# Reading a nanobody interface on thioredoxin

The target was thioredoxin from Sinobacterium caligoides, a member of a family of small redox proteins.

Target sequence: MQESLPAYQKDLAVILEHIDRRDSFVLNIVADWCTDCTERQAPLMAGFVERLNDESILTVQLLAQHEKNEYLSPEHCSFVAKLGGHGFPRTVAFINGIADSESYVEVVEEHTMKKLADKFIQKLRAN

The binder was a nanobody, numbered here sequentially along its chain rather than by an antibody scheme.

Starting design: DVQLQASGGGSVQAGGSLRLSCVASQNLSEDSVLGWYRQVPGSQRERVALIYVELKLYAGSVEGRFTISRDNAKNSIYLQMNNLKPEDSAVYYCRAVDNKLYWGQGTQVTVSS

Co-folded model of the target and the binder:
């Protein structure tokens, strides 16, 4: 049985290129062992991404860990630590390549996902 | 604020080598996104190389010839440039992205045929 990755899931190198280009985008950070990520948030992610894309807001996801307490690489560990560390799923905006100081952890219900998308639309539209 | 100072430029014949250095005035965090850029007059700056922790990315035109590295103890990043070509002639700038964007002043590289 072959599994496919969501189109919005990207390697760290792709995310670093967006940072380097000073893009504005929304980053969602997940872990394979995290049931809030895989069971609660995942079914809502396509709608969340589509809502942001309709507003021309790039939205990408980074997988940080396959197993609990084990990052995919030292680079993943350093990157996630800079954005707030262990706490999945985590969602944060980048504005002109710089991570916003606020991030949102464990937003996993439909109504709060919709509110979060609206918040990002307001924040990134203002910039 | 962090000040970045690039050095090590100069004139060299095609096929030659140079090593650029960039020194930060304060410690950069180990997870800063660091890079080297270059610019010829009348053109936009282009990314030459980027390093994040140990992950390195290069422009296609320099891959296999240039190597980016960092020495955290010296607050420095380096660009080793081998097999230089005239089209590598430019002002080279170092750059750091942390919680802010910092650019260094440039150092001129001139490669004669």
């Amino acid at each position: 049985m072959q599994e496919s990755l969501p189109a919005y899931q990207k390697d760290l190198a792709v995310i670093l290129e967006h940072i380097d280009r000073r893009d504005s985008f929304v980053l969602n950070i997940v872990a394979d062992w995290c049931t809030d990520c895989t069971e609660r948030q995942a079914p809502l992610m396509a709608g969340f991404v589509e809502r942001l894309n309709d507003e021309s807001i790039l939205t990408v996801q980074l997988l940080a860990q396959h197993e609990k307490n084990e990052y995919l690489s030292p680079e993943h560990c350093s990157f996630v630590a800079k954005l707030g560390g262990h706490g999945f799923p985590r969602t944060v905006a980048f504005i002109n390549g710089i991570a916003d100081s606020e991030s949102y952890v464990e937003v996993v219900e439909e109504h709060t996902m919709k509110k979060l998308a609206d918040k990002f639309i307001q924040k990134l539209r203002a910039n | 604020d962090v000040q970045l100072q690039a050095s090590g430029g100069g004139s060299v014949q095609a096929g030659g080598s140079l090593r650029l250095s960039c020194v930060a005035s304060q410690n950069l965090s180990e997870d800063s996104v660091l890079g080297w850029y270059r610019q010829v007059p009348g053109s936009q700056r282009e990314r030459v190389a980027l390093i994040y922790v140990e992950l390195k990315l290069y422009a296609g035109s320099v891959e296999g010839r240039f190597t980016i590295s960092r020495d955290n103890a010296k607050n420095s990043i380096y660009l080793q440039m081998n097999n230089l070509k005239p089209e590598d002639s430019a002002v080279y700038y170092c750059r750091a992205v942390d919680n802010k964007l910092y650019w260094g002043q440039g150092t001129q590289v001139t490669v004669s045929s």

The site on the target comprised a helical stretch from Leu12 to Asp20, another from Pro74 to Lys82, and the loop residues Arg22, Gly97 and Ile98. However plausible they seem, all structures and binding effects described here were computed, not measured.

## 1. Y52N and R95Y

In the binder's CDR2, Tyr52 lay against target Leu16, Glu75 and Phe79, hydrogen-bonding to the Phe79 backbone. In CDR3, Arg95 formed a salt bridge with target Asp20. Replacing both was predicted to impair binding severely. No reliable pose emerged, perhaps because an aromatic surface and a charge pair disappeared together.

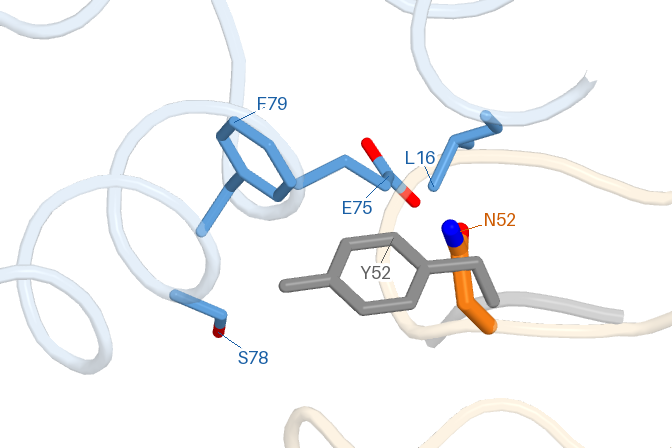
Y52N overlaid on the earlier pose near Leu16, Glu75 and Phe79, with the old side chain gray, the new one orange and target residues blue. Throughout, dashed lines are the polar contacts of just the one model drawn; only those that persist from model to model count as bonds in the text.

## 2. S29T and L101R

Binder Ser29 in CDR1 had no lasting contact, while Leu101 in CDR3 rested on target Arg22. The variant was far less likely to bind, by the model. Its placement was uncertain, but arginine beside Arg22 could have introduced repulsion.

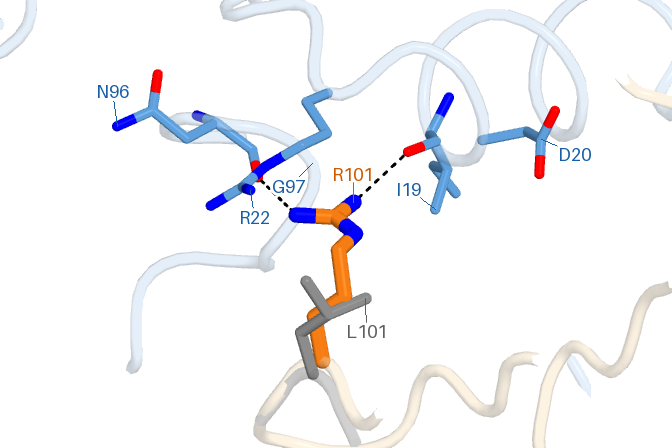
L101R near target Ile19, Asp20 and Arg22.

## 3. D31N and V53R

Binder Asp31 formed a salt bridge with target Lys82, and Val53 touched target Glu75. These replacements were predicted to be strongly deleterious. With no dependable pose, either the lost charge or the long arginine could have been responsible.

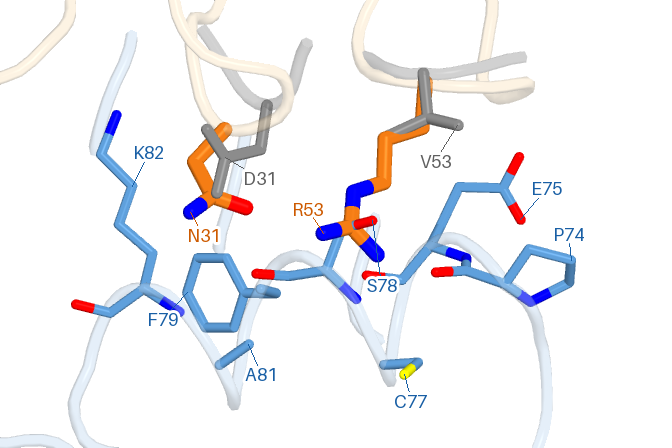
D31N and V53R overlaid on the earlier pose near target Glu75, Ser78 and Lys82.

## 4. S32R and Y52D

Binder Ser32 had no regular partner, whereas Tyr52 covered target Leu16 and Phe79. The pair underperformed badly in silico and could not be placed reliably. Aspartate probably suited neither those nonpolar residues nor the nearby target Glu75.

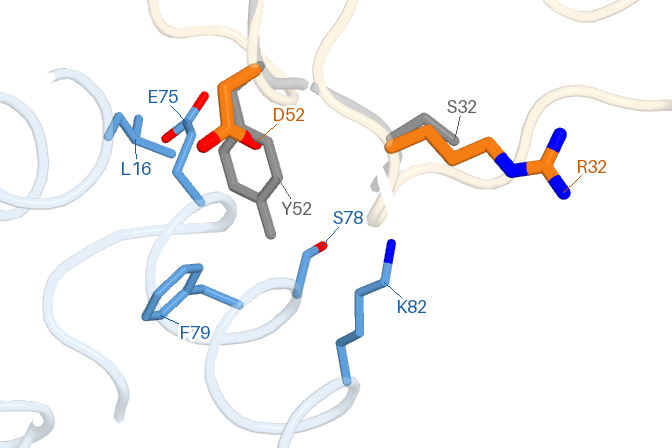
Y52D and S32R overlaid on the earlier pose near target Leu16, Glu75 and Phe79.

## 5. V53Y and R95Y

Binder Val53 met target Glu75, and Arg95 bonded to both the side chain and backbone of target Asp20. Two tyrosines were predicted to destabilize the complex greatly, leaving no trustworthy pose. As in round 1, the lost salt bridge was a suspect.

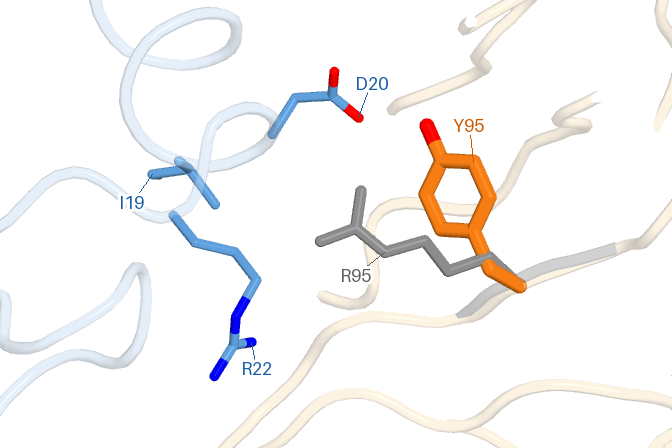
R95Y overlaid on the earlier pose near target Asp20 and Arg22.

## 6. D31M and L101V

Binder Asp31 paired with target Lys82, and Leu101 leaned on target Arg22. By the model, this variant was less likely to bind. The pose was unresolved; methionine offered lysine no polar partner, and valine may have been too short.

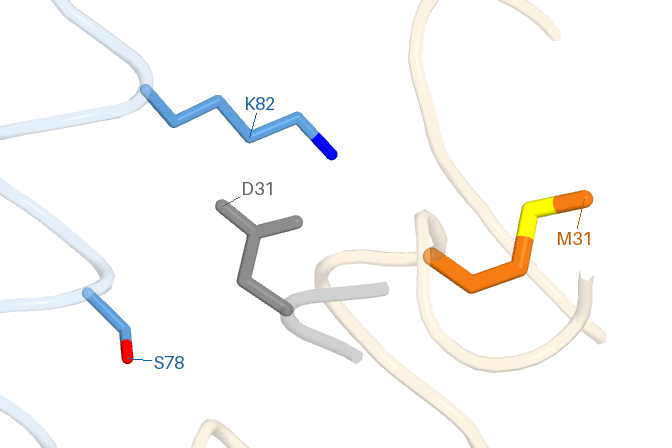
D31M overlaid on the earlier pose near target Ser78 and Lys82.

## 7. D31N and S32A

This round changed binder Asp31, the partner of target Lys82, and Ser32, which lacked a consistent contact. The pair was predicted to improve binding and became the best design so far.

Asn31 lay against target Ser78 and Lys82, and its backbone hydrogen-bonded to Lys82, while Ala32 stayed out of contact. The salt bridge thus seemed dispensable, casting suspicion on V53R in round 3, although Ala32 might have helped indirectly by shaping CDR1.

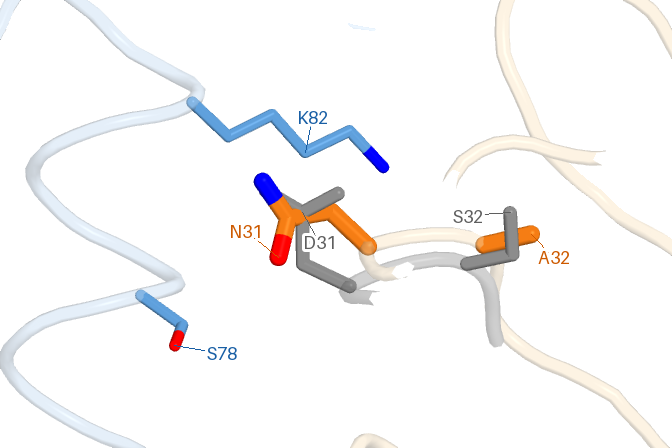
D31N and S32A near target Ser78 and Lys82.

## 8. Y52F and V53P

Binder Tyr52 hydrogen-bonded to the backbone of target Phe79, and Val53 contacted target Glu75. Against the new best design, the predicted effect was severely deleterious. No credible pose remained. Phenylalanine lacked the bonding hydroxyl, and proline may have distorted CDR2.

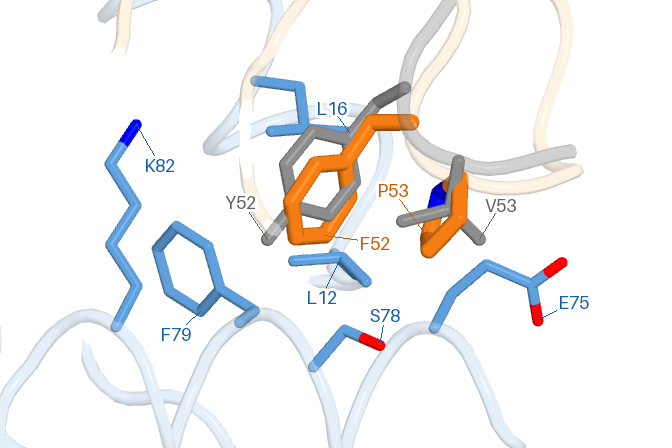
Y52F and V53P near target Leu16, Glu75 and Phe79.

## 9. E54K and K100W

Binder Glu54 hydrogen-bonded through its backbone to target Glu75, while Lys100 only grazed target Ile98. In silico, the variant underperformed by a wide margin and had no settled pose. The earlier contacts did not explain this, since lysine could have made the same backbone bond.

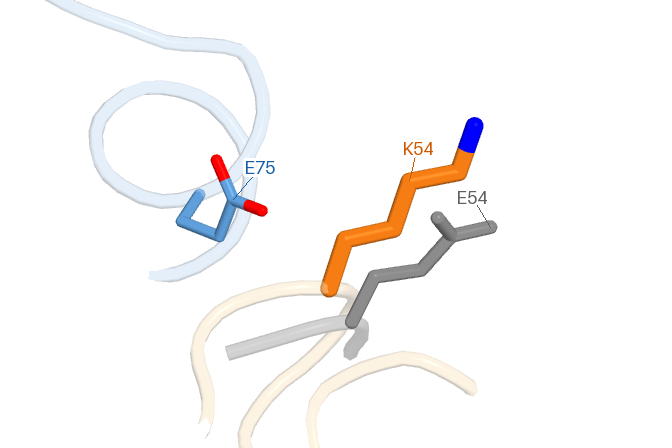
E54K near target Glu75.

## 10. V53I and L101S

Binder Val53 and Leu101 rested on target Glu75 and Arg22, respectively. Their replacement was predicted to impair binding sharply, and the pose became unreliable. Isoleucine was the milder change, so serine's loss of nonpolar surface seemed the likelier cause.

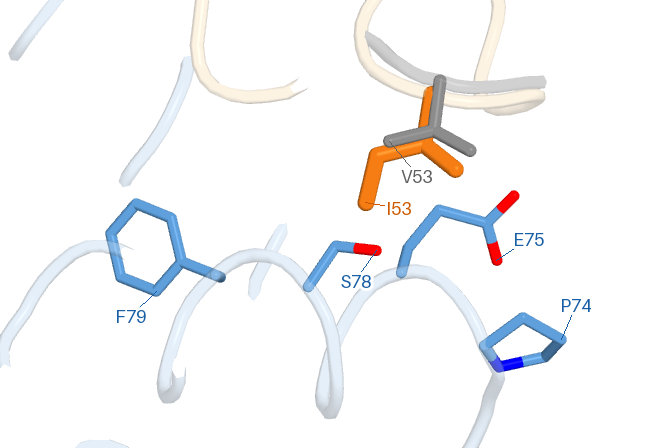
V53I overlaid on the earlier pose near target Glu75 and Ser78.

## 11. R95N and K100Y

Binder Arg95 gripped target Asp20, and Lys100 brushed target Ile98. The model rated the variant much less likely to bind and gave it no firm placement. Asparagine, like tyrosine earlier, could not supply the positive charge that Asp20 probably favored.

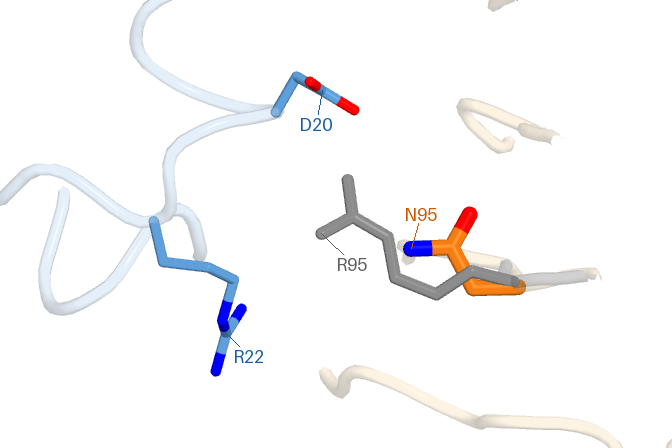
R95N overlaid on the earlier pose near target Asp20 and Arg22.

## 12. V53L and V97L

Binder Val53 touched target Glu75, while Val97 in CDR3 only skimmed target Arg22, Lys82, Gly97 and Ile98. The two leucines were predicted to stabilize the complex and were carried forward.

Leu53 now also reached target Ser78, and Leu97 nestled against target Ile19, Arg22 and Ile98. Their extra reach probably filled gaps, outweighing a lost hydrogen bond from the binder's Leu55 backbone to Glu75, though neither replacement was tested alone.

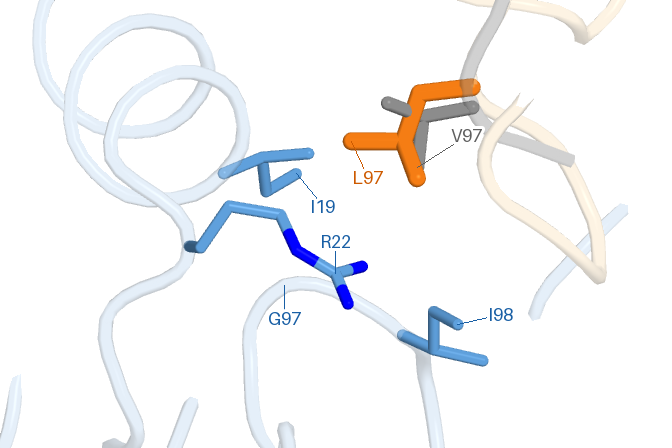
V97L near target Ile19, Arg22 and Ile98.

## 13. N31F and L57D

Binder Asn31 by now hydrogen-bonded to target Ser78, and Leu57 in CDR2 covered target Ala13 and Glu17. The variant fell far short of the best design so far in silico. Its pose was indeterminate, but phenylalanine could not keep that bond, and aspartate may have repelled Glu17.

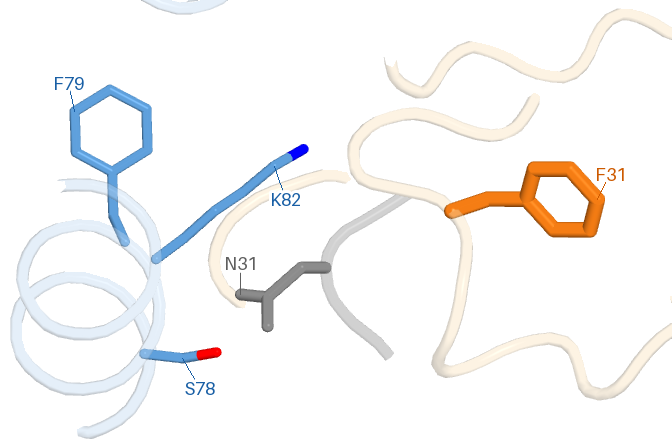
N31F overlaid on the earlier pose near target Ser78 and Lys82.

## 14. N31E and L53R

Binder Asn31 contacted target Ser78 and Lys82, while Leu53 spanned target Glu75 and Ser78. Introducing the two charges was predicted to be highly deleterious, with no convincing pose. Opposite charges lay nearby on the target, so fit may have mattered more than charge pairing.

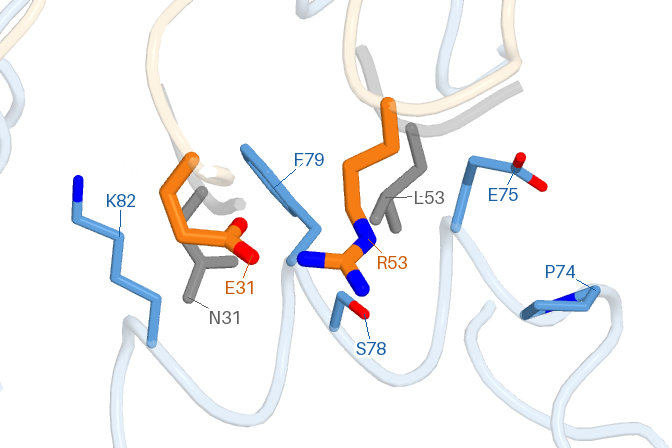
N31E and L53R near target Glu75, Ser78 and Lys82.

## 15. L53F and L55V

Binder Leu53 sat on target Glu75 and Ser78, and Leu55 on target Leu12, Leu16 and Glu75. The replacements were predicted to impair binding.

The pose shifted, putting Phe53 against target Ser78 and Lys82, and Val55 against target Leu12 and Phe79. Binder Val33 and Tyr52 found new contacts, but the hydrogen bonds from Tyr52 to Phe79 and from binder Glu54 to Glu75 vanished. The altered shape probably pulled CDR2 out of register.

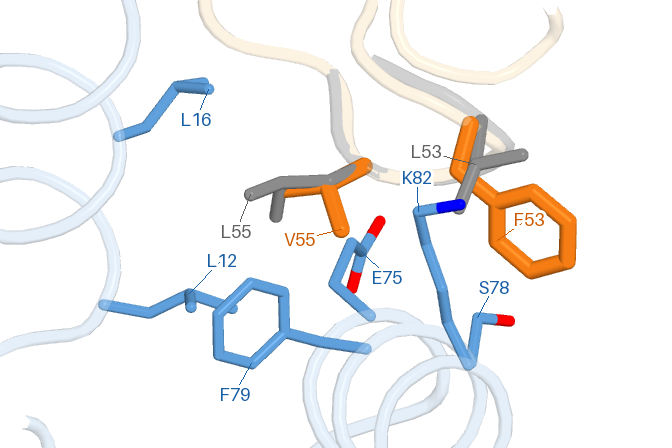
L55V and L53F near target Leu16, Glu75 and Phe79, with the old binder overlaid on the new pose.

## 16. V33I and K56A

Binder Val33 in CDR1 hardly reached target Leu16 and Ile19, and Lys56 in CDR2 had no persistent contact. This pair outperformed the best design so far in silico and took its place.

Ile33 settled against both hydrophobic residues, while Ala56 remained uninvolved. Tighter packing was a likely reason, though the alanine's share was unknown. The predicted gain came even though binder Leu97 left target Ile98 and binder Arg95 approached the like-charged target Arg22.

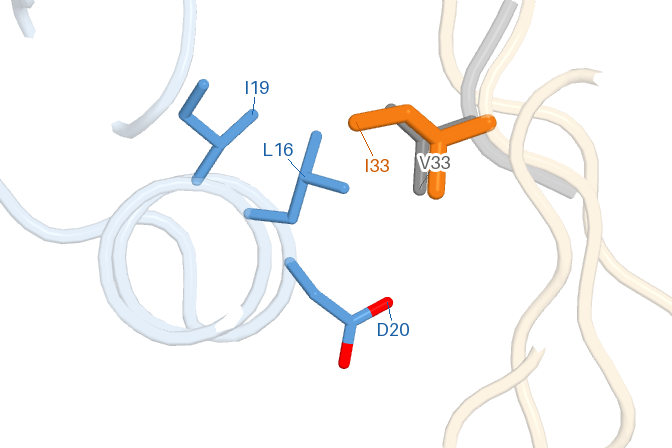
V33I near target Leu16 and Ile19.

## 17. L53A and E54Y

Binder Leu53 lay across target Glu75 and Ser78, and the Glu54 backbone bonded to Glu75. The change was predicted to destabilize the complex.

Tyr54 kept the backbone bond, but Ala53 touched only Glu75, and binder Asn31 lost its hydrogen bond to Ser78. Weaker coverage of Ser78 probably contributed.

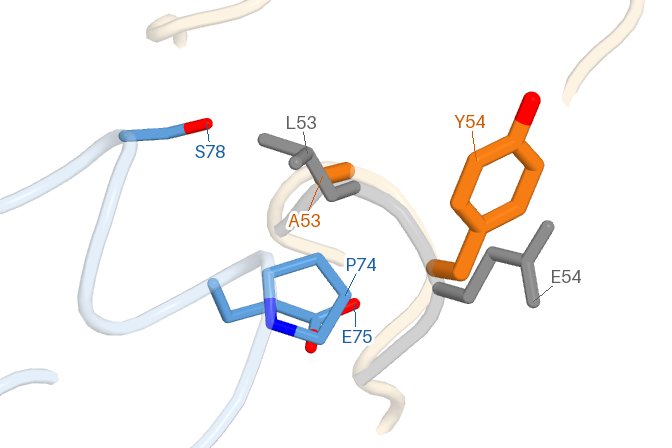
L53A and E54Y near target Pro74, Glu75 and Ser78.

## The resulting design

The best design overall came from round 16 and carried D31N, S32A, V33I, V53L, K56A and V97L. It greatly outperformed the start in silico, and its interface was modelled with confidence.

Final design: DVQLQASGGGSVQAGGSLRLSCVASQNLSENAILGWYRQVPGSQRERVALIYLELALYAGSVEGRFTISRDNAKNSIYLQMNNLKPEDSAVYYCRALDNKLYWGQGTQVTVSS

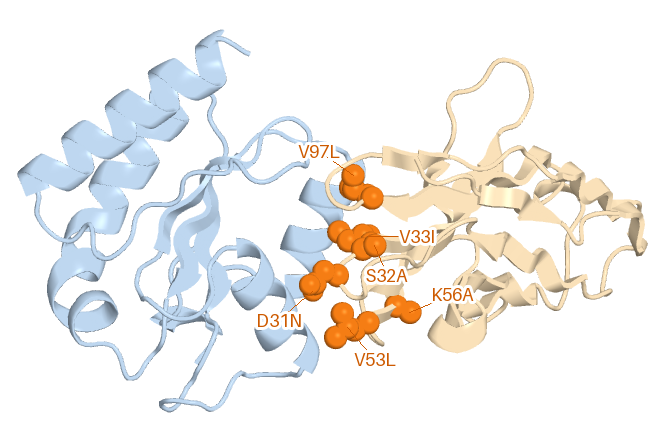
The final complex, with the target pale blue, the binder pale orange and side chains differing from the start as orange spheres.

## What the predictions favored

The predictions favored close nonpolar packing: binder Ile33 and Leu97 on the target's Leu16–Ile19 patch, Leu55 on Leu12 and Leu16, Leu57 on Ala13 and Glu17, and Leu101 on Arg22. Along the target's other helix, they favored binder Tyr52 with its bond to Phe79, leucine at 53, small polar asparagine at 31, and CDR2 backbone bonds to Glu75.

Target Asp20 was held by binder Arg95 and the framework residues Tyr37 and Arg47, while binder Asp98 paired with target Lys82. Those last three binder positions were never varied.

Changes to avoid included replacing binder Tyr52, Arg95 or Leu101, putting arginine, proline, alanine or an aromatic ring at 53, bulkier residues at 31, aromatics at 100, or an acid at 57. Because every round paired its replacements, these preferences remained inferences about individual positions.